Substitutions in a minibinder against an EthD domain-containing protein

The target is an EthD domain-containing protein from leotiomyceta: MVFRVYLLAVKAPGISLEEFKDQWDHHHVNMLKEIAGDAYPQNHYHRYPTQAKGPADTKYDGIGYLEFKDKAAFLKLREITETPENKTRLEAHDKTFLDVDKIQMCIVDEGQ

The starting minibinder has 70 residues: MFNVIILFEMDGEEIQLGMSKKQIKLVLPDLKSGKVSKSQVEKVLEFLKKEFPGKDPKIIDVIAFPPKNQ

All structures and binding outcomes here are computed predictions, and none has been measured.

The first variant changes Ile5 to Ala and Gly18 to Ile. Ile5, on the binder's first strand, rests against target Thr58 and Tyr60, while Gly18, on the second, pairs backbones with target Lys53. Predicted binding goes down, so the starting design remains the baseline. Ala5 makes no lasting contact, and Ile18 meets target Ala56 and Tyr60 but loses the backbone bond. Either loss could be responsible.

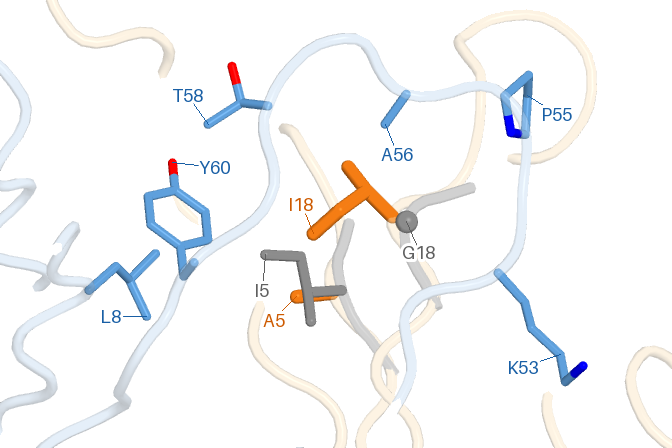
Gly18 to Ile and Ile5 to Ala near target Lys53, Ala56, Thr58 and Tyr60, with old side chains gray, new ones orange and target residues blue. Dashes in these pictures mark polar contacts in a single prediction; the text follows the consensus of the predictions, so the two can differ.

Next is Lys35 to Leu, in a binder loop lying against target Asp109. Against the baseline, the variant ties on predicted affinity and is not kept. Leucine touches target Asp109 and Glu110, so a positive charge seems unnecessary beside these acids.

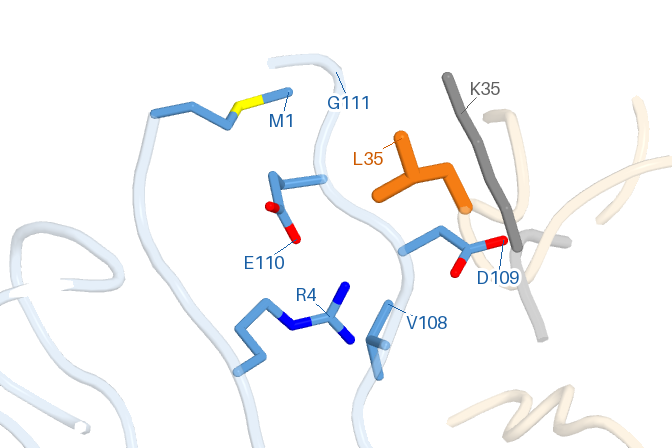
Lys35 to Leu near target Val108, Asp109 and Glu110.

Gly34 to Ser comes with Ile63 to Lys. The loop glycine grazes target Val108, and binder Ile63, on the third strand, sits against target Tyr6 and Cys106. The computed effect is strongly unfavorable, and the binder can no longer be placed reliably. Burying a charge on a largely nonpolar surface is the likelier cause, though neither substitution is tested alone.

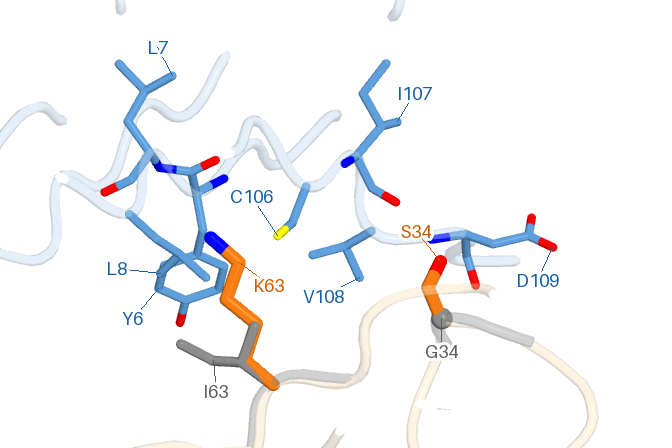
Ile63 to Lys and Gly34 to Ser, overlaid on the baseline pose, near target Tyr6, Cys106 and Val108.

Leu7 to Tyr and Ser20 to Ala change a first-strand residue touching target Ile63 and a loop residue skimming target Pro55. Predicted binding falls. Ala20 behaves much like serine, but Tyr7 spreads onto target Arg47 and Pro49, while binder Glu14 and Ile60 lose their packing against that arginine. The larger ring may be crowding its neighbors.

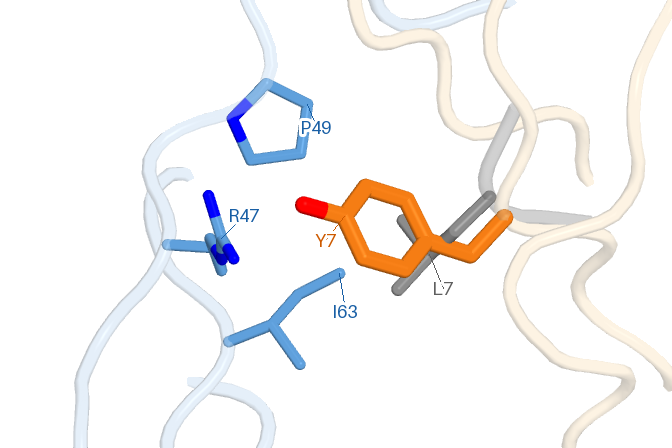
Leu7 to Tyr near target Arg47, Pro49 and Ile63.

Gln70 to Asn shortens the binder's terminal residue, which has no consistent partner. The variant ties with the baseline on modelled affinity. Asn70 only brushes target Asp101 and Ile103, probably too lightly to matter. Elsewhere, binder Gln16 loses its packing against target Tyr60.

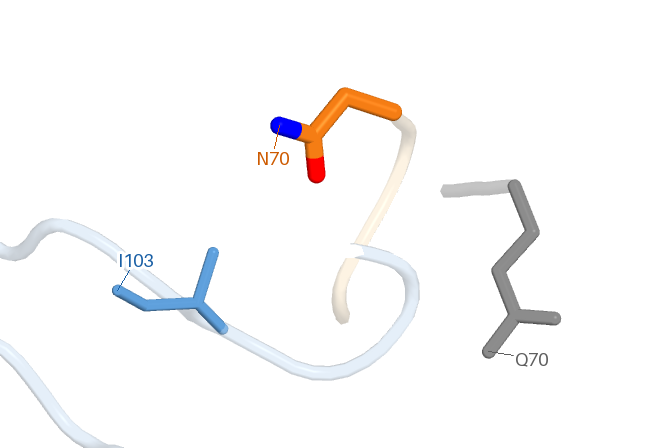
Gln70 to Asn near target Ile103, with the old binder overlaid on the new pose.

Ile5 to Lys is paired with Glu14 to Arg. Ile5 contacts target Thr58 and Tyr60. Glu14, on the second strand, forms a salt bridge with target Arg47, leans on Pro49 and bonds through its backbone to Thr50. The predicted effect is severely unfavorable, with no dependable binding geometry. Arg14 may repel target Arg47, and Lys5 may bury a charge where a hydrocarbon fits better.

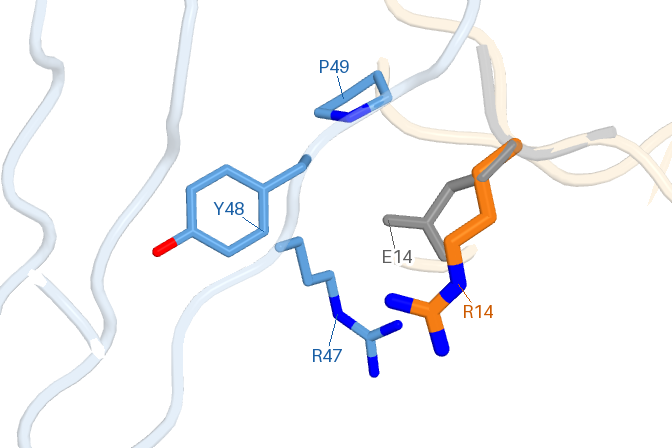
Glu14 to Arg, overlaid on the baseline pose, near target Arg47, Tyr48 and Pro49.

Ile60 to Leu and Lys68 to His alter a third-strand contact with target Arg47 and a loop hydrogen bond to the backbone of target Ile103. Computed binding stays put. Leucine preserves the arginine contact, while histidine gives up the bond and only grazes target Gln104, suggesting that the bond contributes little.

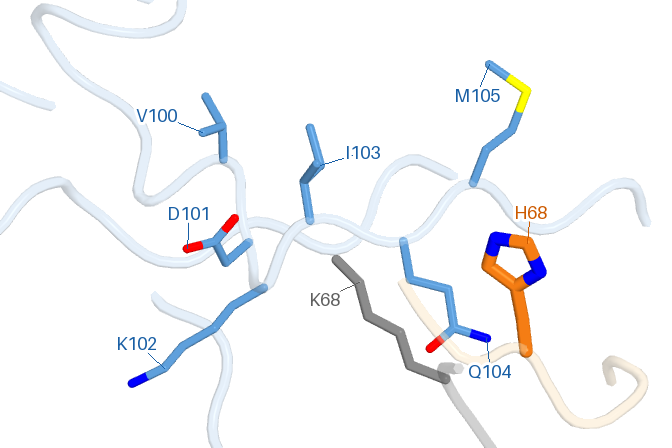
Lys68 to His near target Asp101, Ile103 and Gln104.

Glu14 to Ile removes the acid facing target Arg47, and Phe65 to Tyr adds a hydroxyl to a third-strand ring lying on target Leu8, Gln104 and Cys106. The variant matches the baseline on predicted affinity. Tyr65 keeps those contacts. Ile14 loses the salt bridge but pairs backbones with target Thr50 and Gln51, and binder Leu7 picks up target Arg47 and Pro49, which may compensate.

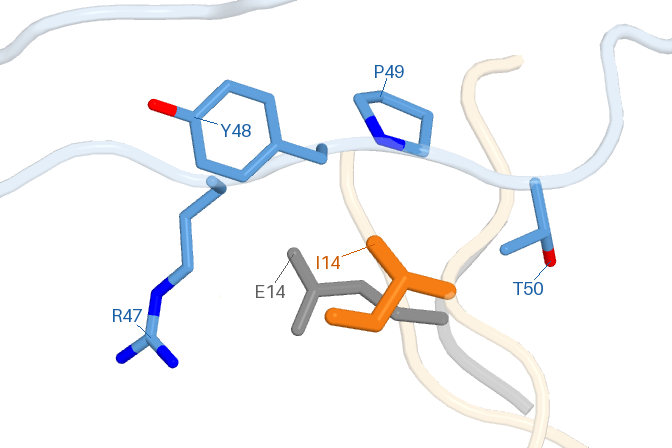
Glu14 to Ile near target Arg47, Pro49 and Thr50.

Gly34 to Glu, still made on the starting design, adds a side chain where the loop skims target Val108. The computed effect is favorable, and this becomes the baseline. Glu34 only brushes target Ile107, while packing is lost between binder Glu14 and target Pro49 and between binder Ile60 and target Arg47. These contacts do not explain the gain.

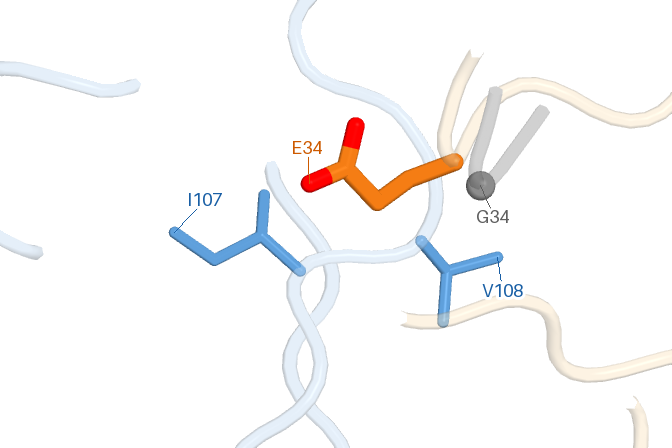
Gly34 to Glu near target Ile107 and Val108.

Leu17 to Tyr, on the second strand, and Phe52 to His, in a loop, both change residues resting against target Lys53. Predicted binding goes up, and both are carried forward. Tyr17 extends along target Lys53, Gly54 and Pro55, His52 nearly lets go, and binder Glu14 gains a backbone bond to target Gln51. An aromatic ring suits a flat glycine-proline surface, which may explain the gain, although the substitutions are not separated.

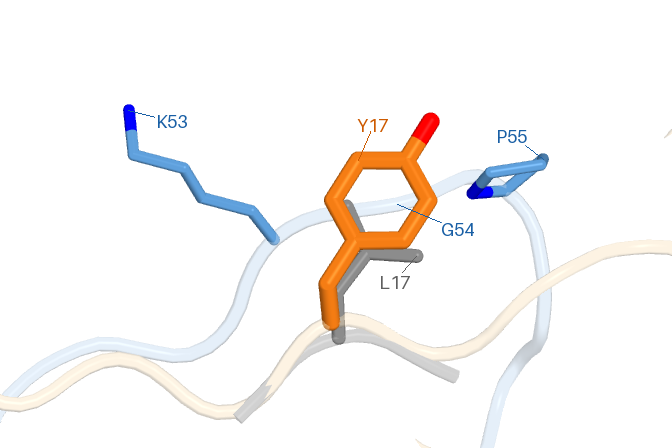
Leu17 to Tyr near target Lys53, Gly54 and Pro55.

Ile15 to Ser is combined with His52 to Glu. Ile15, on the second strand, lies against target Gln51 and Lys53, and His52 just reaches that lysine. Against the baseline, the variant loses on predicted affinity. Glu52 forms a salt bridge with the lysine, but Ser15 makes only glancing contacts, and binder Glu13 and Glu14 lose packing too. The ion pair apparently cannot repay the looser fit along the strand.

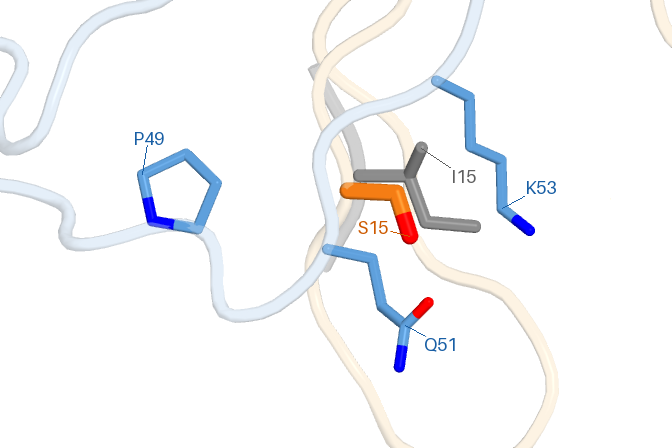
Ile15 to Ser near target Pro49, Gln51 and Lys53.

Gln16 to Leu comes with Ser20 to Gln. Gln16 nestles among target Pro49, Ala52 and Lys59, pairs backbones with Gln51 and Lys53, and hydrogen-bonds to the Tyr60 backbone. Binder Ser20 now rests on target Pro55. The modelled effect is unfavorable. Leu16 keeps the strand pairing but lacks the amide for the side-chain bond, and Gln20 finds no stable partner. Both losses may count.

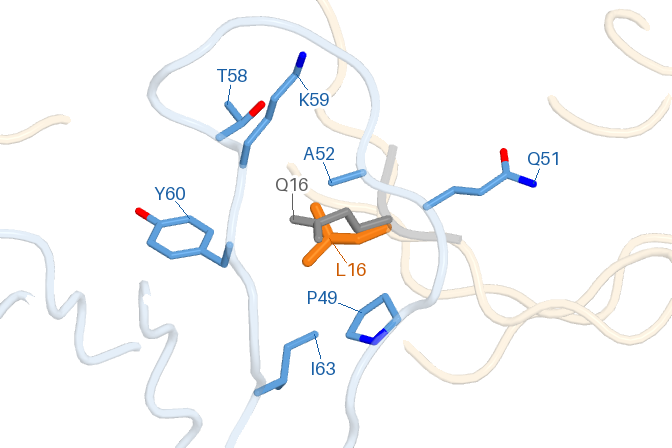
Gln16 to Leu near target Pro49, Ala52, Tyr60 and Ile63.

Gln16 to Leu is then paired with Glu14 to Thr, replacing the side chains that bond to target Tyr60 and Arg47, respectively. Predicted binding drops. Backbone pairing survives, and Leu16 contacts target Pro49, Thr58, Tyr60 and Ile63, but both polar interactions disappear. Since an earlier variant tolerates losing the salt bridge, suspicion falls on the missing glutamine.

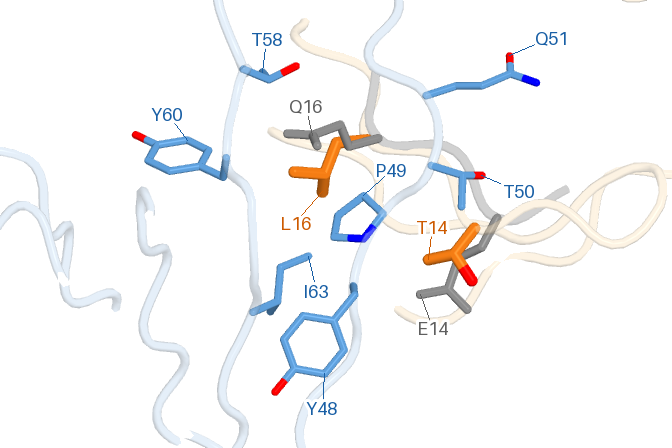
Gln16 to Leu and Glu14 to Thr near target Pro49, Thr50, Thr58 and Tyr60.

Ile5 to Leu and Lys35 to Leu change residues that currently touch target Tyr60 and Glu110, respectively, with the lysine also bonding to that glutamate's backbone. The variant wins on predicted affinity and becomes the baseline. Leu5 reaches target Leu8 as well as Tyr60, and Leu35 settles on target Val108, though binder Asp61 loses its salt bridge to target Arg4. Better nonpolar packing is the likely reason. The earlier tie for Leu35 alone points toward Leu5, but that comparison lacks the neighboring Glu34.

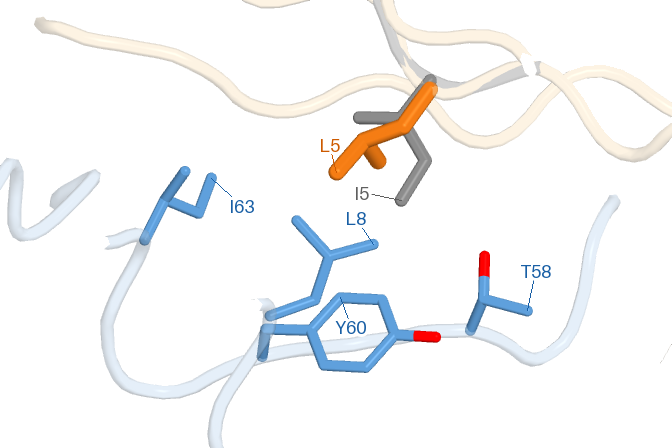
Ile5 to Leu near target Leu8, Thr58 and Tyr60.

Glu13 to Leu accompanies Phe65 to Asp. Glu13, on the second strand, hydrogen-bonds to target Thr50 and touches Gln51, while binder Phe65 covers target Leu8, Gln104 and Cys106. The computed effect is unfavorable. Leu13 scarcely engages, Asp65 retains only the cysteine, and binder Leu5 loses target Leu8. The acid probably breaks up a hydrophobic cluster, though the lost hydrogen bond may contribute.

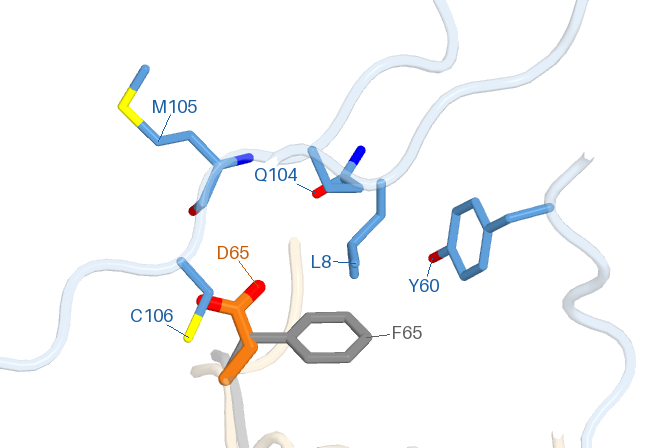
Phe65 to Asp near target Leu8, Gln104 and Cys106.

Asp61 to Pro replaces a third-strand residue that both touches and hydrogen-bonds to target Tyr6. Predicted binding goes down. Proline keeps the contact without the bond, and its constrained backbone may also suit the strand poorly.

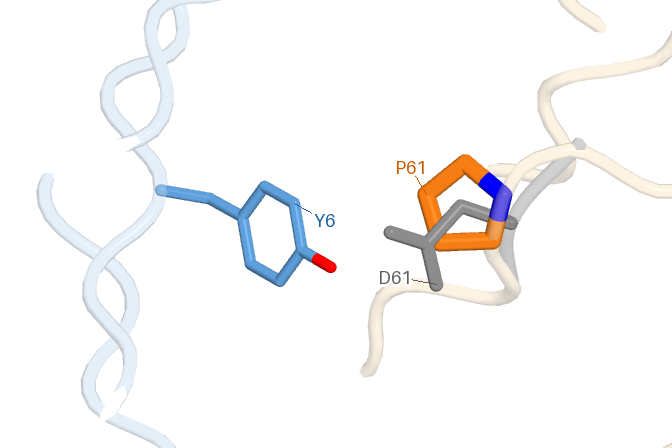
Asp61 to Pro beside target Tyr6.

Gln16 to Lys and Gly18 to Thr change the glutamine that bonds to target Tyr60 and the glycine that now pairs backbones with target Lys53 and Ala56. The variant trails the baseline on modelled affinity. Lys16 keeps the glutamine's hydrogen bonds, but Thr18 trades its pairing for bonds to target Thr58, and binder Leu5 loses target Tyr60. As with isoleucine, a branched side chain at position 18 seems to disrupt the pairing, though the new charge could also hurt.

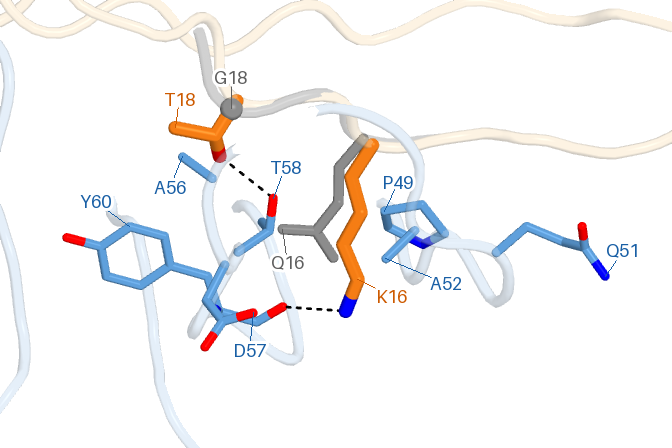
Gln16 to Lys and Gly18 to Thr near target Ala52, Ala56, Thr58 and Tyr60.

His52 to Glu and Phe65 to Tyr revisit the light contact with target Lys53 and the ring over target Leu8, Gln104 and Cys106. The predicted effect is essentially null, and neither is kept. Glu52 makes a salt bridge to the lysine, and Tyr65 retains its packing while adding a hydrogen bond to target Tyr60. These bonds may merely repay the cost of shedding water.

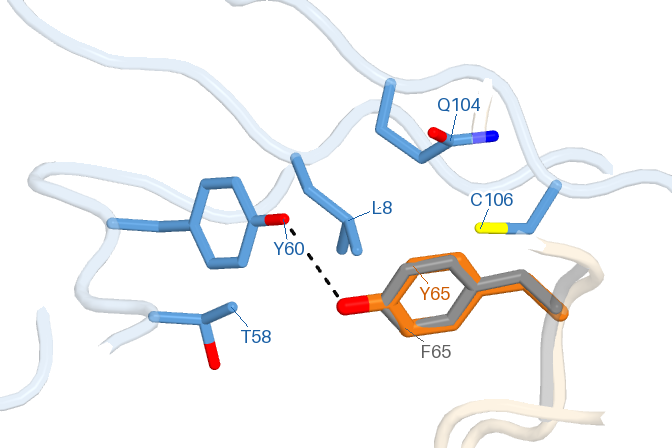
Phe65 to Tyr near target Leu8, Tyr60, Gln104 and Cys106.

Glu14 to Leu and Tyr17 to Thr replace the acid paired with target Arg47 and the ring along target Lys53, Gly54 and Pro55. Computed binding declines. Leu14 still touches the arginine, without a salt bridge, and Thr17 reaches only the lysine. Binder Gly18 and Ser20 also lose target Ala56 and Pro55, respectively, so a looser hold on that loop is a plausible cause.

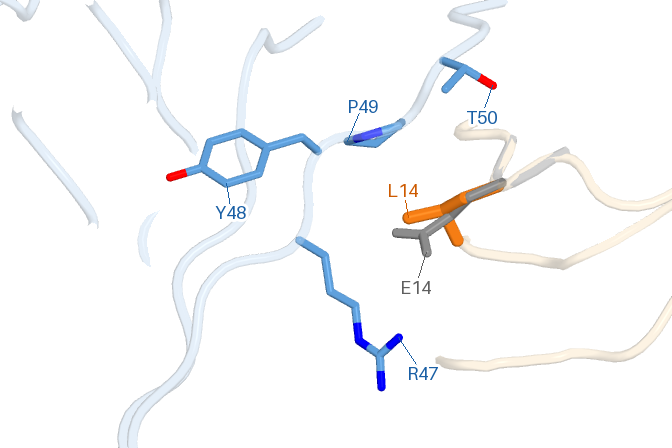
Glu14 to Leu near target Arg47, Pro49 and Thr50.

The best design carries Ile5 to Leu, Leu17 to Tyr, Gly34 to Glu, Lys35 to Leu and Phe52 to His, and is predicted to bind far better than the start: MFNVLILFEMDGEEIQYGMSKKQIKLVLPDLKSELVSKSQVEKVLEFLKKEHPGKDPKIIDVIAFPPKNQ

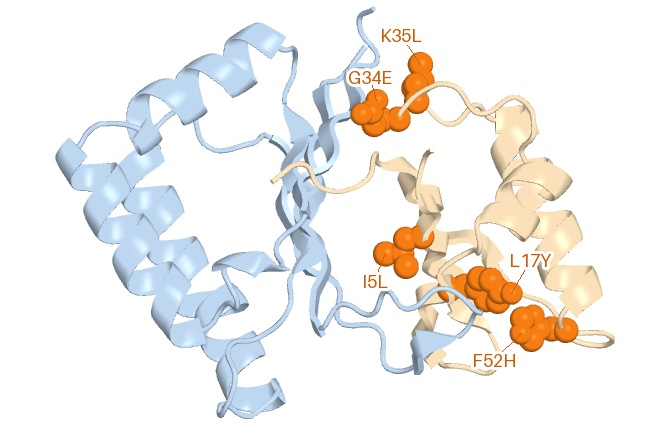
The final complex, with the target pale blue, the binder pale orange and side chains that differ from the start as orange spheres.

The predictions favor a binder whose second strand pairs with the target backbone between Thr50 and Ala56. Along that strand they prefer a substantial nonpolar side chain at 15, glutamine at 16 to reach the backbone of target Tyr60, tyrosine at 17 over target Gly54 and Pro55, and glycine at 18. Binder Glu14 complements target Arg47, although isoleucine is tolerated there in one combination.

They also favor hydrophobic cover for target Tyr6, Leu8, Tyr60, Ile63 and Cys106, supplied by the binder's leucines at 5 and 7, isoleucine at 63 and an aromatic ring at 65, with Asp61 hydrogen-bonding to target Tyr6. Glutamate is preferred to glycine at binder position 34, for unclear reasons.

Variants fare worse in the predictions when they carry a charge at binder position 5, 63 or 65, arginine at 14, tyrosine at 7, small polar residues at 15 or 17, leucine at 16, a branched residue at 18 or proline at 61. Most of these come from paired substitutions, so individual blame is an inference. Extra polar bonds from positions 52 and 65 bring no predicted gain.